Substitutions in a minibinder against a VapC family toxin

The binder covers a largely nonpolar patch of helices and loops, with charged residues at its rim, on a type II toxin-antitoxin system VapC family toxin from an unclassified Methylosinus. All structures and binding effects described here are computed, and none has been measured.

Target sequence: MILDTHVVLWWMLGEPRLPPEAVETIAKQPALFVSVASVWEFEIKSASGRLPGNIDFLEAVAALRCELLSIDAEDAVVAARLPPHHGDPFDRMIIAQARHRDLTIATHDRAFDRYATPILCV

Starting binder, 65 residues: NVKEKKKEVKKKIKELKKEVKGKSKEVKKFYRRLVKWFKIFSKDELTLNVMLFMIKYLEKMIKSQ

Predicted starting complex, target first:
């Protein structure tokens, strides 16, 4: 299962928008992944004040025992060729990496449903 | 191991109970959230890791006030 940026953040802060049932489902997965695209998104938004600036996102990823997914050339090609249902390049990369690896996406964004990729919507 | 992490989290929660008195509503709300999560997830090692991270975050919030 691959986690989007907000799901990682909500889990690490005990945010009620990530309910106990969703946490239980995610925590039982045999493998958890976080894209390097989420690290980039967090650092940009943290620097601009749109996300909390006093959080070490890489430490959070490690505490969750998530594997970081690097972006390779195929990921970039797949992301660029996705149908134009979602314009955010970070979200497109997460979708591309999930599709290429047959991973379910844990996300709060229902727009991800439009890509025919399995979703745990929170 | 889960047993040792559970003891560590429980100890930190008890210590923090005094430290959050007199602090902002935001600090107190976060402390209550941590306690609620401990009651639900005290047997799960991964969620105990989350609570150790939450404790660090709460300690930073306390120091900044």
């Amino acid at each position: 299962m691959i986690l989007d940026t907000h799901v990682v953040l909500w889990w690490m802060l005990g945010e009620p928008r990530l309910p106990p049932e969703a946490v239980e489902t995610i925590a039982k997965q045999p493998a958890l992944f976080v894209s390097v695209a989420s690290v980039w998104e967090f650092e940009i938004k943290s620097a601009s004040g749109r996300l909390p600036g006093n959080i070490d996102f890489l430490e959070a990823v490690a505490a969750l025992r998530c594997e970081l997914l690097s972006i390779d050339a195929e990921d970039a090609v797949v992301a660029a060729r996705l149908p134009p249902h979602h314009g955010d390049p970070f979200d497109r990369m997460i979708i591309a990496q999930a599709r290429h690896r047959d991973l379910t996406i844990a996300t709060h964004d229902r727009a991800f449903d439009r890509y025919a990729t399995p979703i745990l919507c929170v | 191991n889960v047993k040792e992490k559970k003891k560590e989290v429980k100890k930190k929660i008890k210590e923090l109970k005094k430290e959050v008195k007199g602090k902002s509503k935001e600090v107190k709300k976060f402390y209550r959230r941590l306690v609620k999560w401990f009651k639900i997830f005290s047997k799960d090692e991964l969620t105990l890791n989350v609570m150790l991270f939450m404790i660090k975050y709460l300690e930073k919030m306390i120091k900044s006030q």

On the binder's second helix, W37 lies against target W11, G14 and V23, while I40 and F41 cover target P20, F30 touches target L13, and R33 pairs with target E15. The third helix lays L46, V50, F53, M54 and Y57 across the patch, flanked by salt bridges from binder E45 to target R65 and from binder K56 to target E59. Each round alters the baseline, the best binder so far.

Round 1 makes F53A in the third helix, where the phenylalanine rests on target M12, E59 and A60. Predicted affinity falls sharply, and the starting design remains the baseline. The variant has no reliable placement on the target, so its contacts cannot be read. Alanine probably leaves too little side chain to cover this surface.

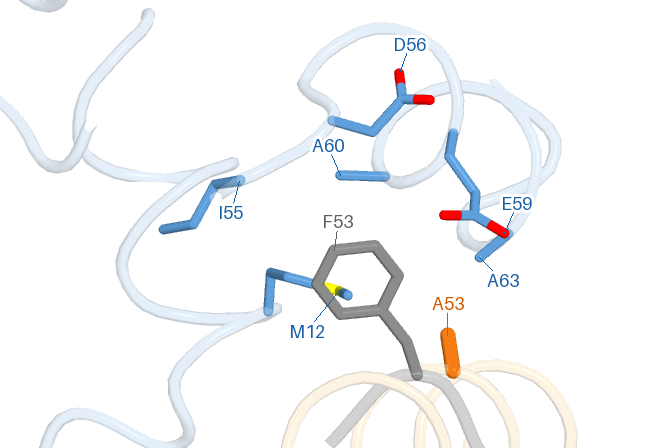
F53A is shown with target M12, E59 and A60, with the old side chain in gray, the new one in orange and target residues in blue. Only one of the repeated predictions is pictured each time, with dashes for its possible hydrogen bonds; the discussion ignores those that don't recur across predictions.

Round 2 tries Y57R, replacing a third-helix tyrosine that leans on target L13 and I55. The substitution is predicted to weaken binding greatly and is dropped. No dependable complex emerges. In this sequence, a flexible, charged arginine may be unable to make up for the ring's nonpolar contacts.

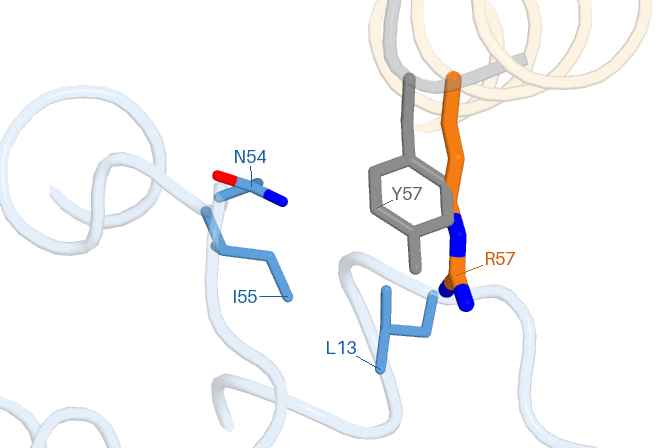
Y57R is shown beside target L13, N54 and I55.

Round 3 combines L46M/F53M. Binder L46 sits among target W11, A27, L64 and R65, and binder F53 covers target M12, E59 and A60. The modelled interaction gets much weaker, and neither change is kept. The bound arrangement is uncertain. Methionine is nonpolar but more flexible than either original residue and may fit less firmly, although the loss cannot be assigned to one position.

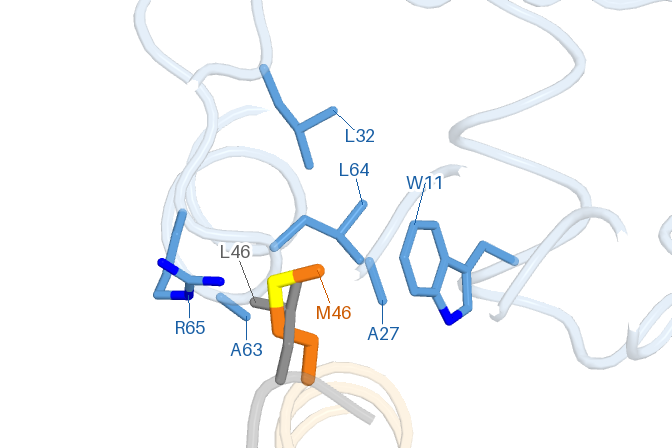
L46M is shown among target W11, A27, L64 and R65.

Round 4 changes that leucine alone with L46W, in the site formed by target W11, A27, L64 and R65. Predicted binding is greatly reduced, so leucine stays. The binder finds no clear position, plausibly because the double ring of tryptophan needs more room than the site offers.

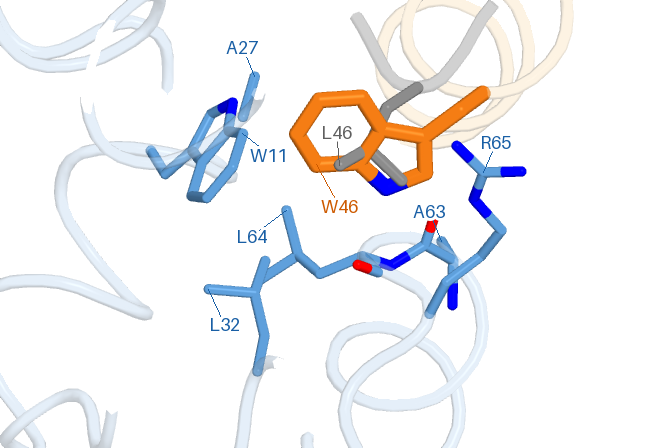
L46W is shown with target W11, A27, L32 and L64.

Round 5 tests L46F, putting a smaller aromatic where leucine meets the same four target residues. Predicted affinity falls steeply, and the baseline stands. There is again no trustworthy complex to inspect. Taken with the methionine and tryptophan variants, this suggests that leucine's compact, branched shape matters as well as its nonpolar character.

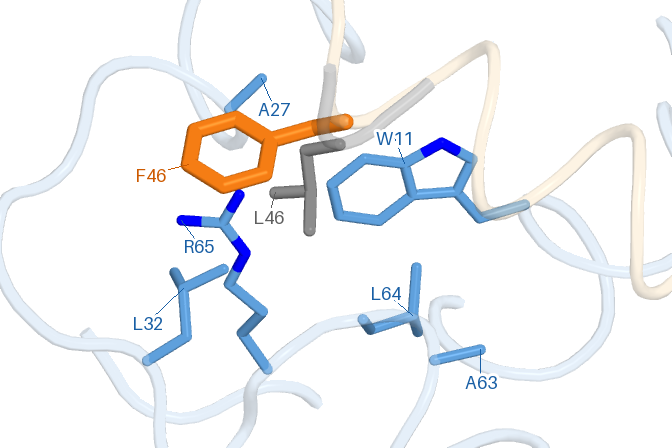
L46F is shown with target W11, A27, L64 and R65.

Round 6 makes I40L/T47V. Binder I40, on the second helix, contacts target P20, while binder T47, on the third, only grazes target W11 and V23. The pair is predicted to weaken binding and is set aside. The variant's placement is unresolved. Valine removes the threonine hydroxyl and leucine moves a branch point, and either could be responsible.

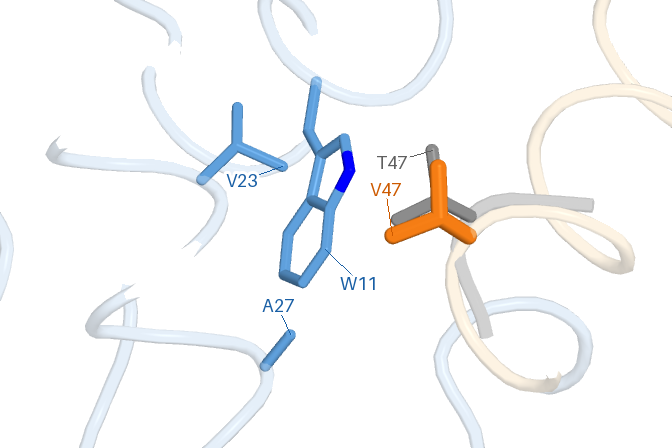
T47V is shown near target W11, V23 and A27.

Round 7 pairs V50I/F53L, one turn apart on the third helix. The valine touches target W11 and M12, and the phenylalanine touches target M12, E59 and A60. Predicted affinity rises, and this design becomes the baseline. Binder I50 keeps the valine's contacts and also reaches target A60 and L64, while L53 retains the ring's partners. Binder T47 gains a hydrogen bond to target W11, although binder R33 loses its bond to the target L13 backbone and binder M54 draws away from target L13 and G14. A larger side chain beside a smaller one may let the helix settle more snugly, but this round cannot separate their contributions.

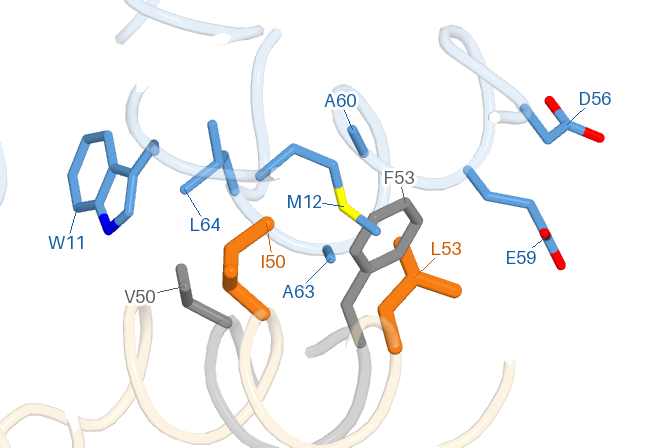
V50I/F53L is shown against target W11, M12, E59, A60 and L64.

Round 8 introduces N49H. This third-helix asparagine lies against target A63 and hydrogen bonds to its backbone. The modelled interaction becomes far weaker, and asparagine is retained. No well-defined complex is obtained. The bulkier histidine ring probably cannot reproduce the geometry with which the small amide reaches the backbone.

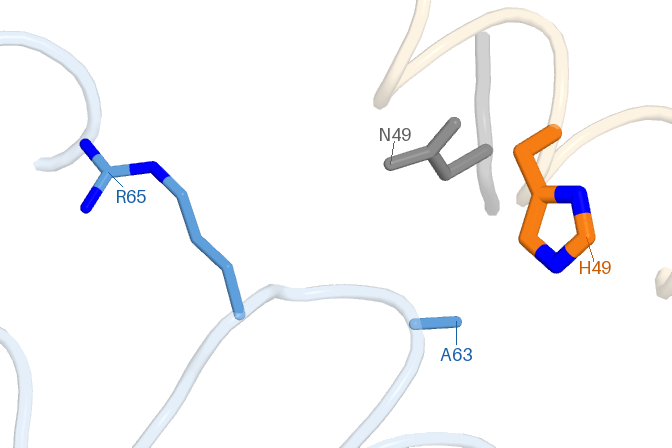
N49H is shown beside target A63 and R65.

Round 9 applies L53F, restoring phenylalanine where leucine contacts target M12, E59 and A60. Predicted binding is sharply reduced, and L53 stays. The ring keeps those partners and adds target I55, and the earlier contacts of binder R33 and M54 return. However, binder I50 loses target A60, binder I40 loses target P20, and binder T47 loses its bond to target W11. The ring seems to shift how the binder sits, and isoleucine at position 50 is evidently insufficient alone for the gain in round 7.

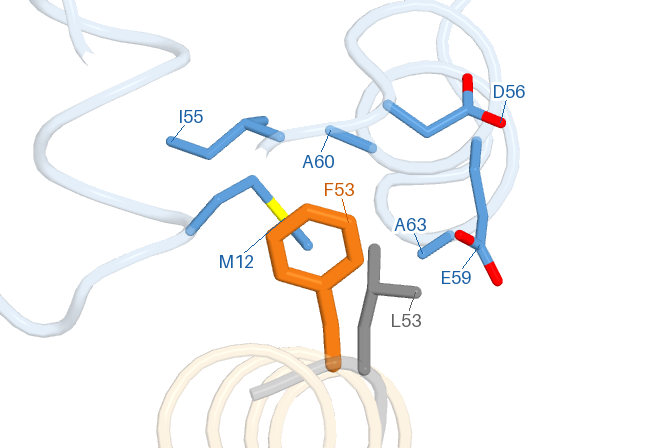
L53F is shown with target M12, I55, E59 and A60.

Round 10 returns to Y57R. In the present baseline the tyrosine touches target M12, I55 and D56 and hydrogen bonds to the D56 backbone. The substitution is predicted to strengthen binding and is carried forward. Arginine lies along target N54 and bonds to the backbone of target G53. Binder R33 regains its bond to target L13, while binder I50 loses touch with target M12. A long hydrogen-bond donor is a reasonable match for a loop's exposed backbone. Only V50I/F53L distinguishes this from round 2, so the repacked centre may be what allows arginine to help.

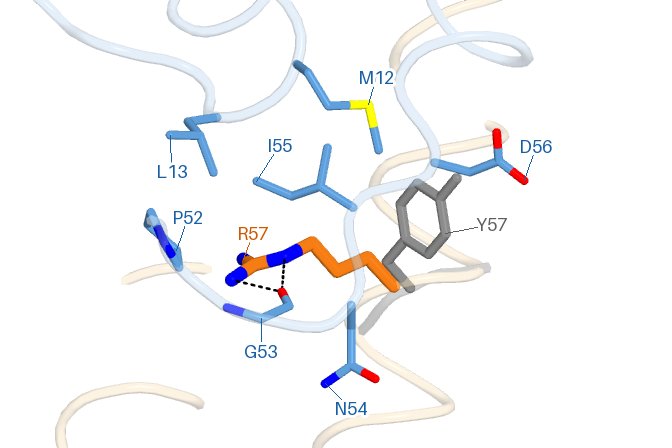
Y57R is shown with target M12, G53, N54, I55 and D56.

Round 11 makes T47H, replacing the threonine that hydrogen bonds to target W11. Predicted affinity falls a long way, and the baseline is unchanged. Histidine also bonds to W11 and adds contact with target V23, while binder I50 and R57 pick up target M12 and L13, respectively. Against this, the salt bridge from binder E45 to target R65 and the bond from binder R33 to target L13 disappear. Accommodating the larger ring may disturb the surrounding fit.

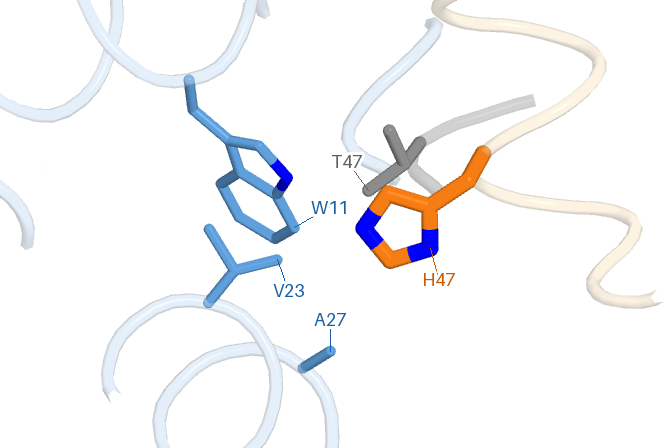
T47H is shown with target W11, V23 and A27.

Round 12 tries K36R on the second helix, where the lysine has no consistent contact with the target. Predicted binding is improved, and R36 joins the baseline. The arginine only brushes target P16. Its binder neighbour W37 switches its hydrogen bond from the backbone of target G14 to that of W11, binder R33 settles against target G14, and binder I50 recovers target M12. Binder R57 lets go of target G53 and N54. The new side chain's own contact does not explain the gain, which may be indirect.

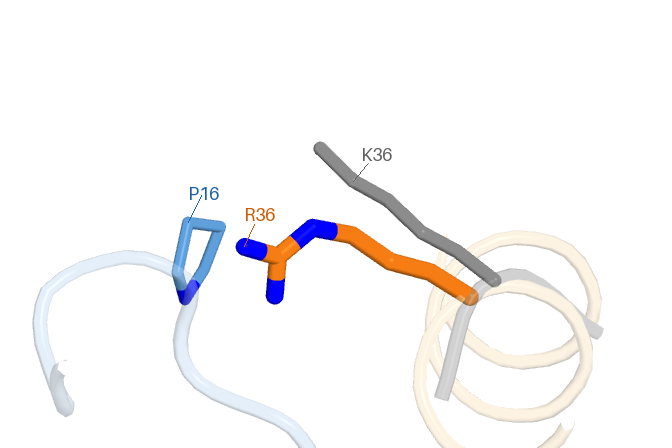
K36R is shown near target P16.

Round 13 repeats L53F, with the leucine now resting on target M12, E59 and A63. The modelled interaction gets much weaker, so leucine is kept. This time the variant cannot be placed with any certainty. As in round 9, the ring is probably too bulky for a helix that also carries I50.

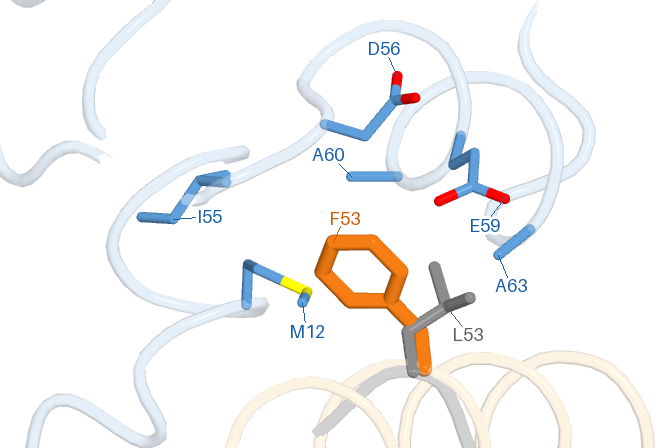
L53F is laid onto the earlier design's pose, beside target M12, E59, A60 and A63.

Round 14 revisits T47H, with the threonine still bonded to target W11. The change is predicted to weaken binding severely and is discarded. Histidine again keeps the bond and touches target V23, and binder R57 gains contacts with target L13 and G53. Binder W37, however, loses its bond to the target W11 backbone and its contact with target L18, and binder L46 leaves target A27. The losses differ from those in round 11, but both sets are consistent with a large residue displacing its neighbours.

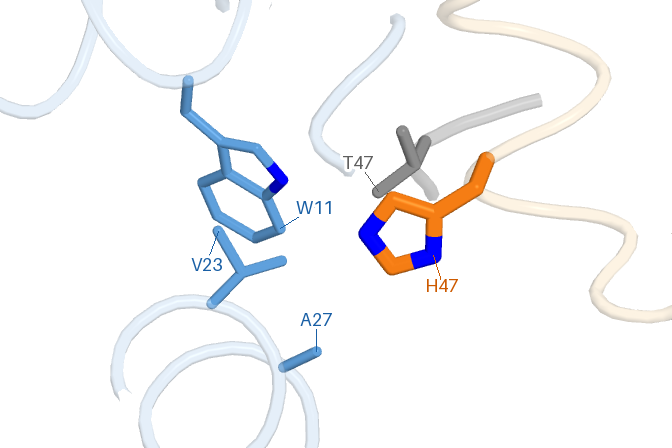
T47H is shown beside target W11, V23 and A27.

Round 15 makes the reversion I50V, trimming a side chain that spans target W11, M12, A60 and L64. Predicted affinity drops markedly, and isoleucine remains. No reliable bound structure results. The missing carbon probably leaves a gap at the centre of the interface. Together with the L53F rounds, this suggests that binder I50 and L53 work as a pair.

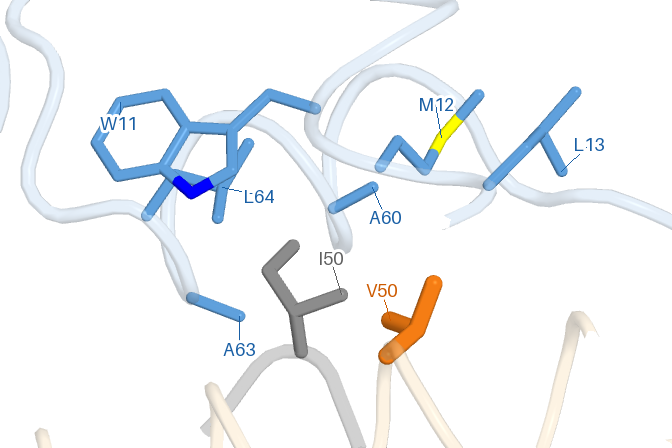
I50V is shown among target W11, M12, A60 and L64.

Round 16 tests E45D near the start of the third helix. The glutamate pairs with target R65 in the starting design but has no stable partner in the current baseline. The modelled interaction gets stronger, and D45 is adopted. Aspartate forms a salt bridge with target R65, and no other contacts change. Its shorter side chain may hold the charge in place with less freedom to lose on binding.

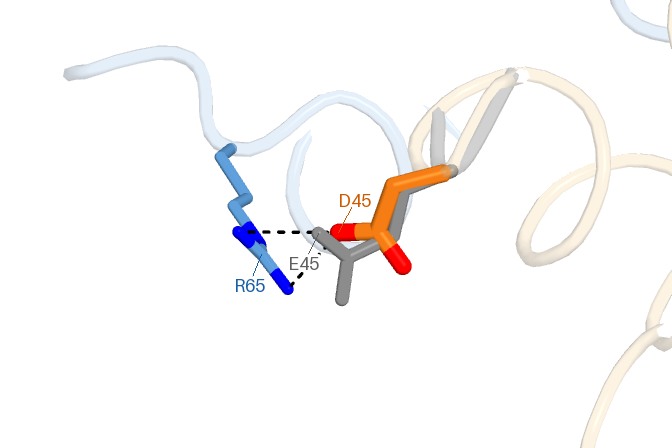
E45D is shown with target R65.

Round 17 makes M54L, at a third-helix methionine that only skims target W11, M12, L13 and G14. Predicted binding is greatly reduced, and methionine stays. The variant has no settled position, and such light contacts do not explain so large a loss. Leucine's branch may be harder to fit here than a slender, flexible chain.

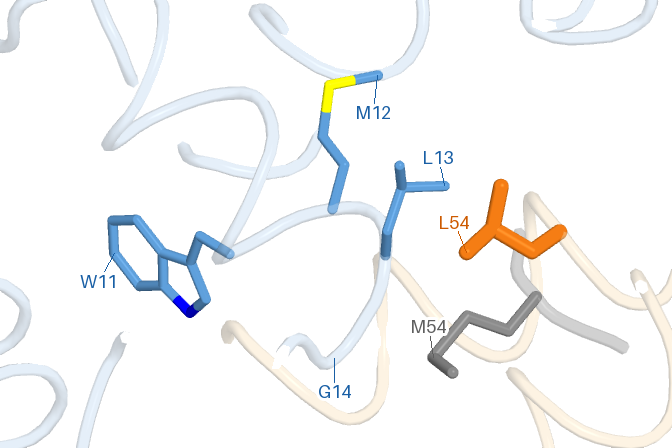
M54L is shown near target W11, M12, L13 and G14.

The best design overall is the one from round 16, carrying K36R/E45D/V50I/F53L/Y57R. Its predicted binding is far better than that of the starting design, and its interface is modelled with confidence.

Final binder: NVKEKKKEVKKKIKELKKEVKGKSKEVKKFYRRLVRWFKIFSKDDLTLNIMLLMIKRLEKMIKSQ

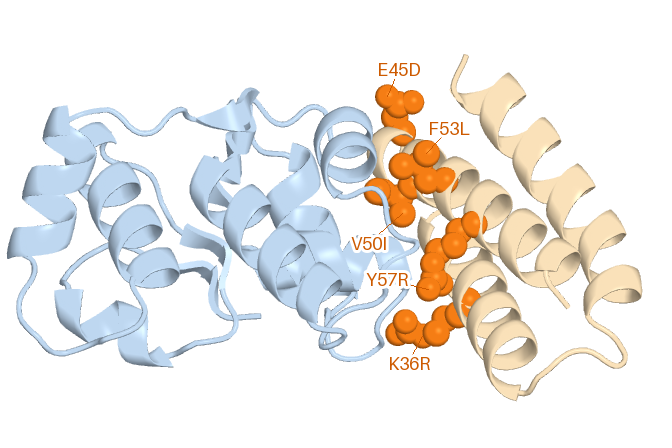
The whole final complex is shown with the target in pale blue, the binder in pale orange and the side chains that differ from the start as orange spheres.

The predictions favor a binder that covers target W11, M12, A63 and L64 with medium-sized, branched nonpolar side chains: leucine at binder position 46, and isoleucine at 50 together with leucine at 53. Beside these they favor small polar residues, with binder T47 bonding to target W11 and binder N49 to the target A63 backbone. On the second helix, F30, W37, I40 and F41 cover the target surface from W11 to V23 and R33 pairs with target E15, although none of these is tested alone.

At the rim, the predictions favor aspartate at binder position 45, facing target R65, and arginine at 36 and 57, while the untested salt bridge from binder K56 to target E59 persists. Binder R57, which ends up against target I55, helps only once I50 and L53 are present. The substitutions to avoid, by these predictions, are aromatic rings at binder position 46, histidine at 47 or 49, alanine at 53, leucine at 54, and reverting either half of the I50 and L53 pair.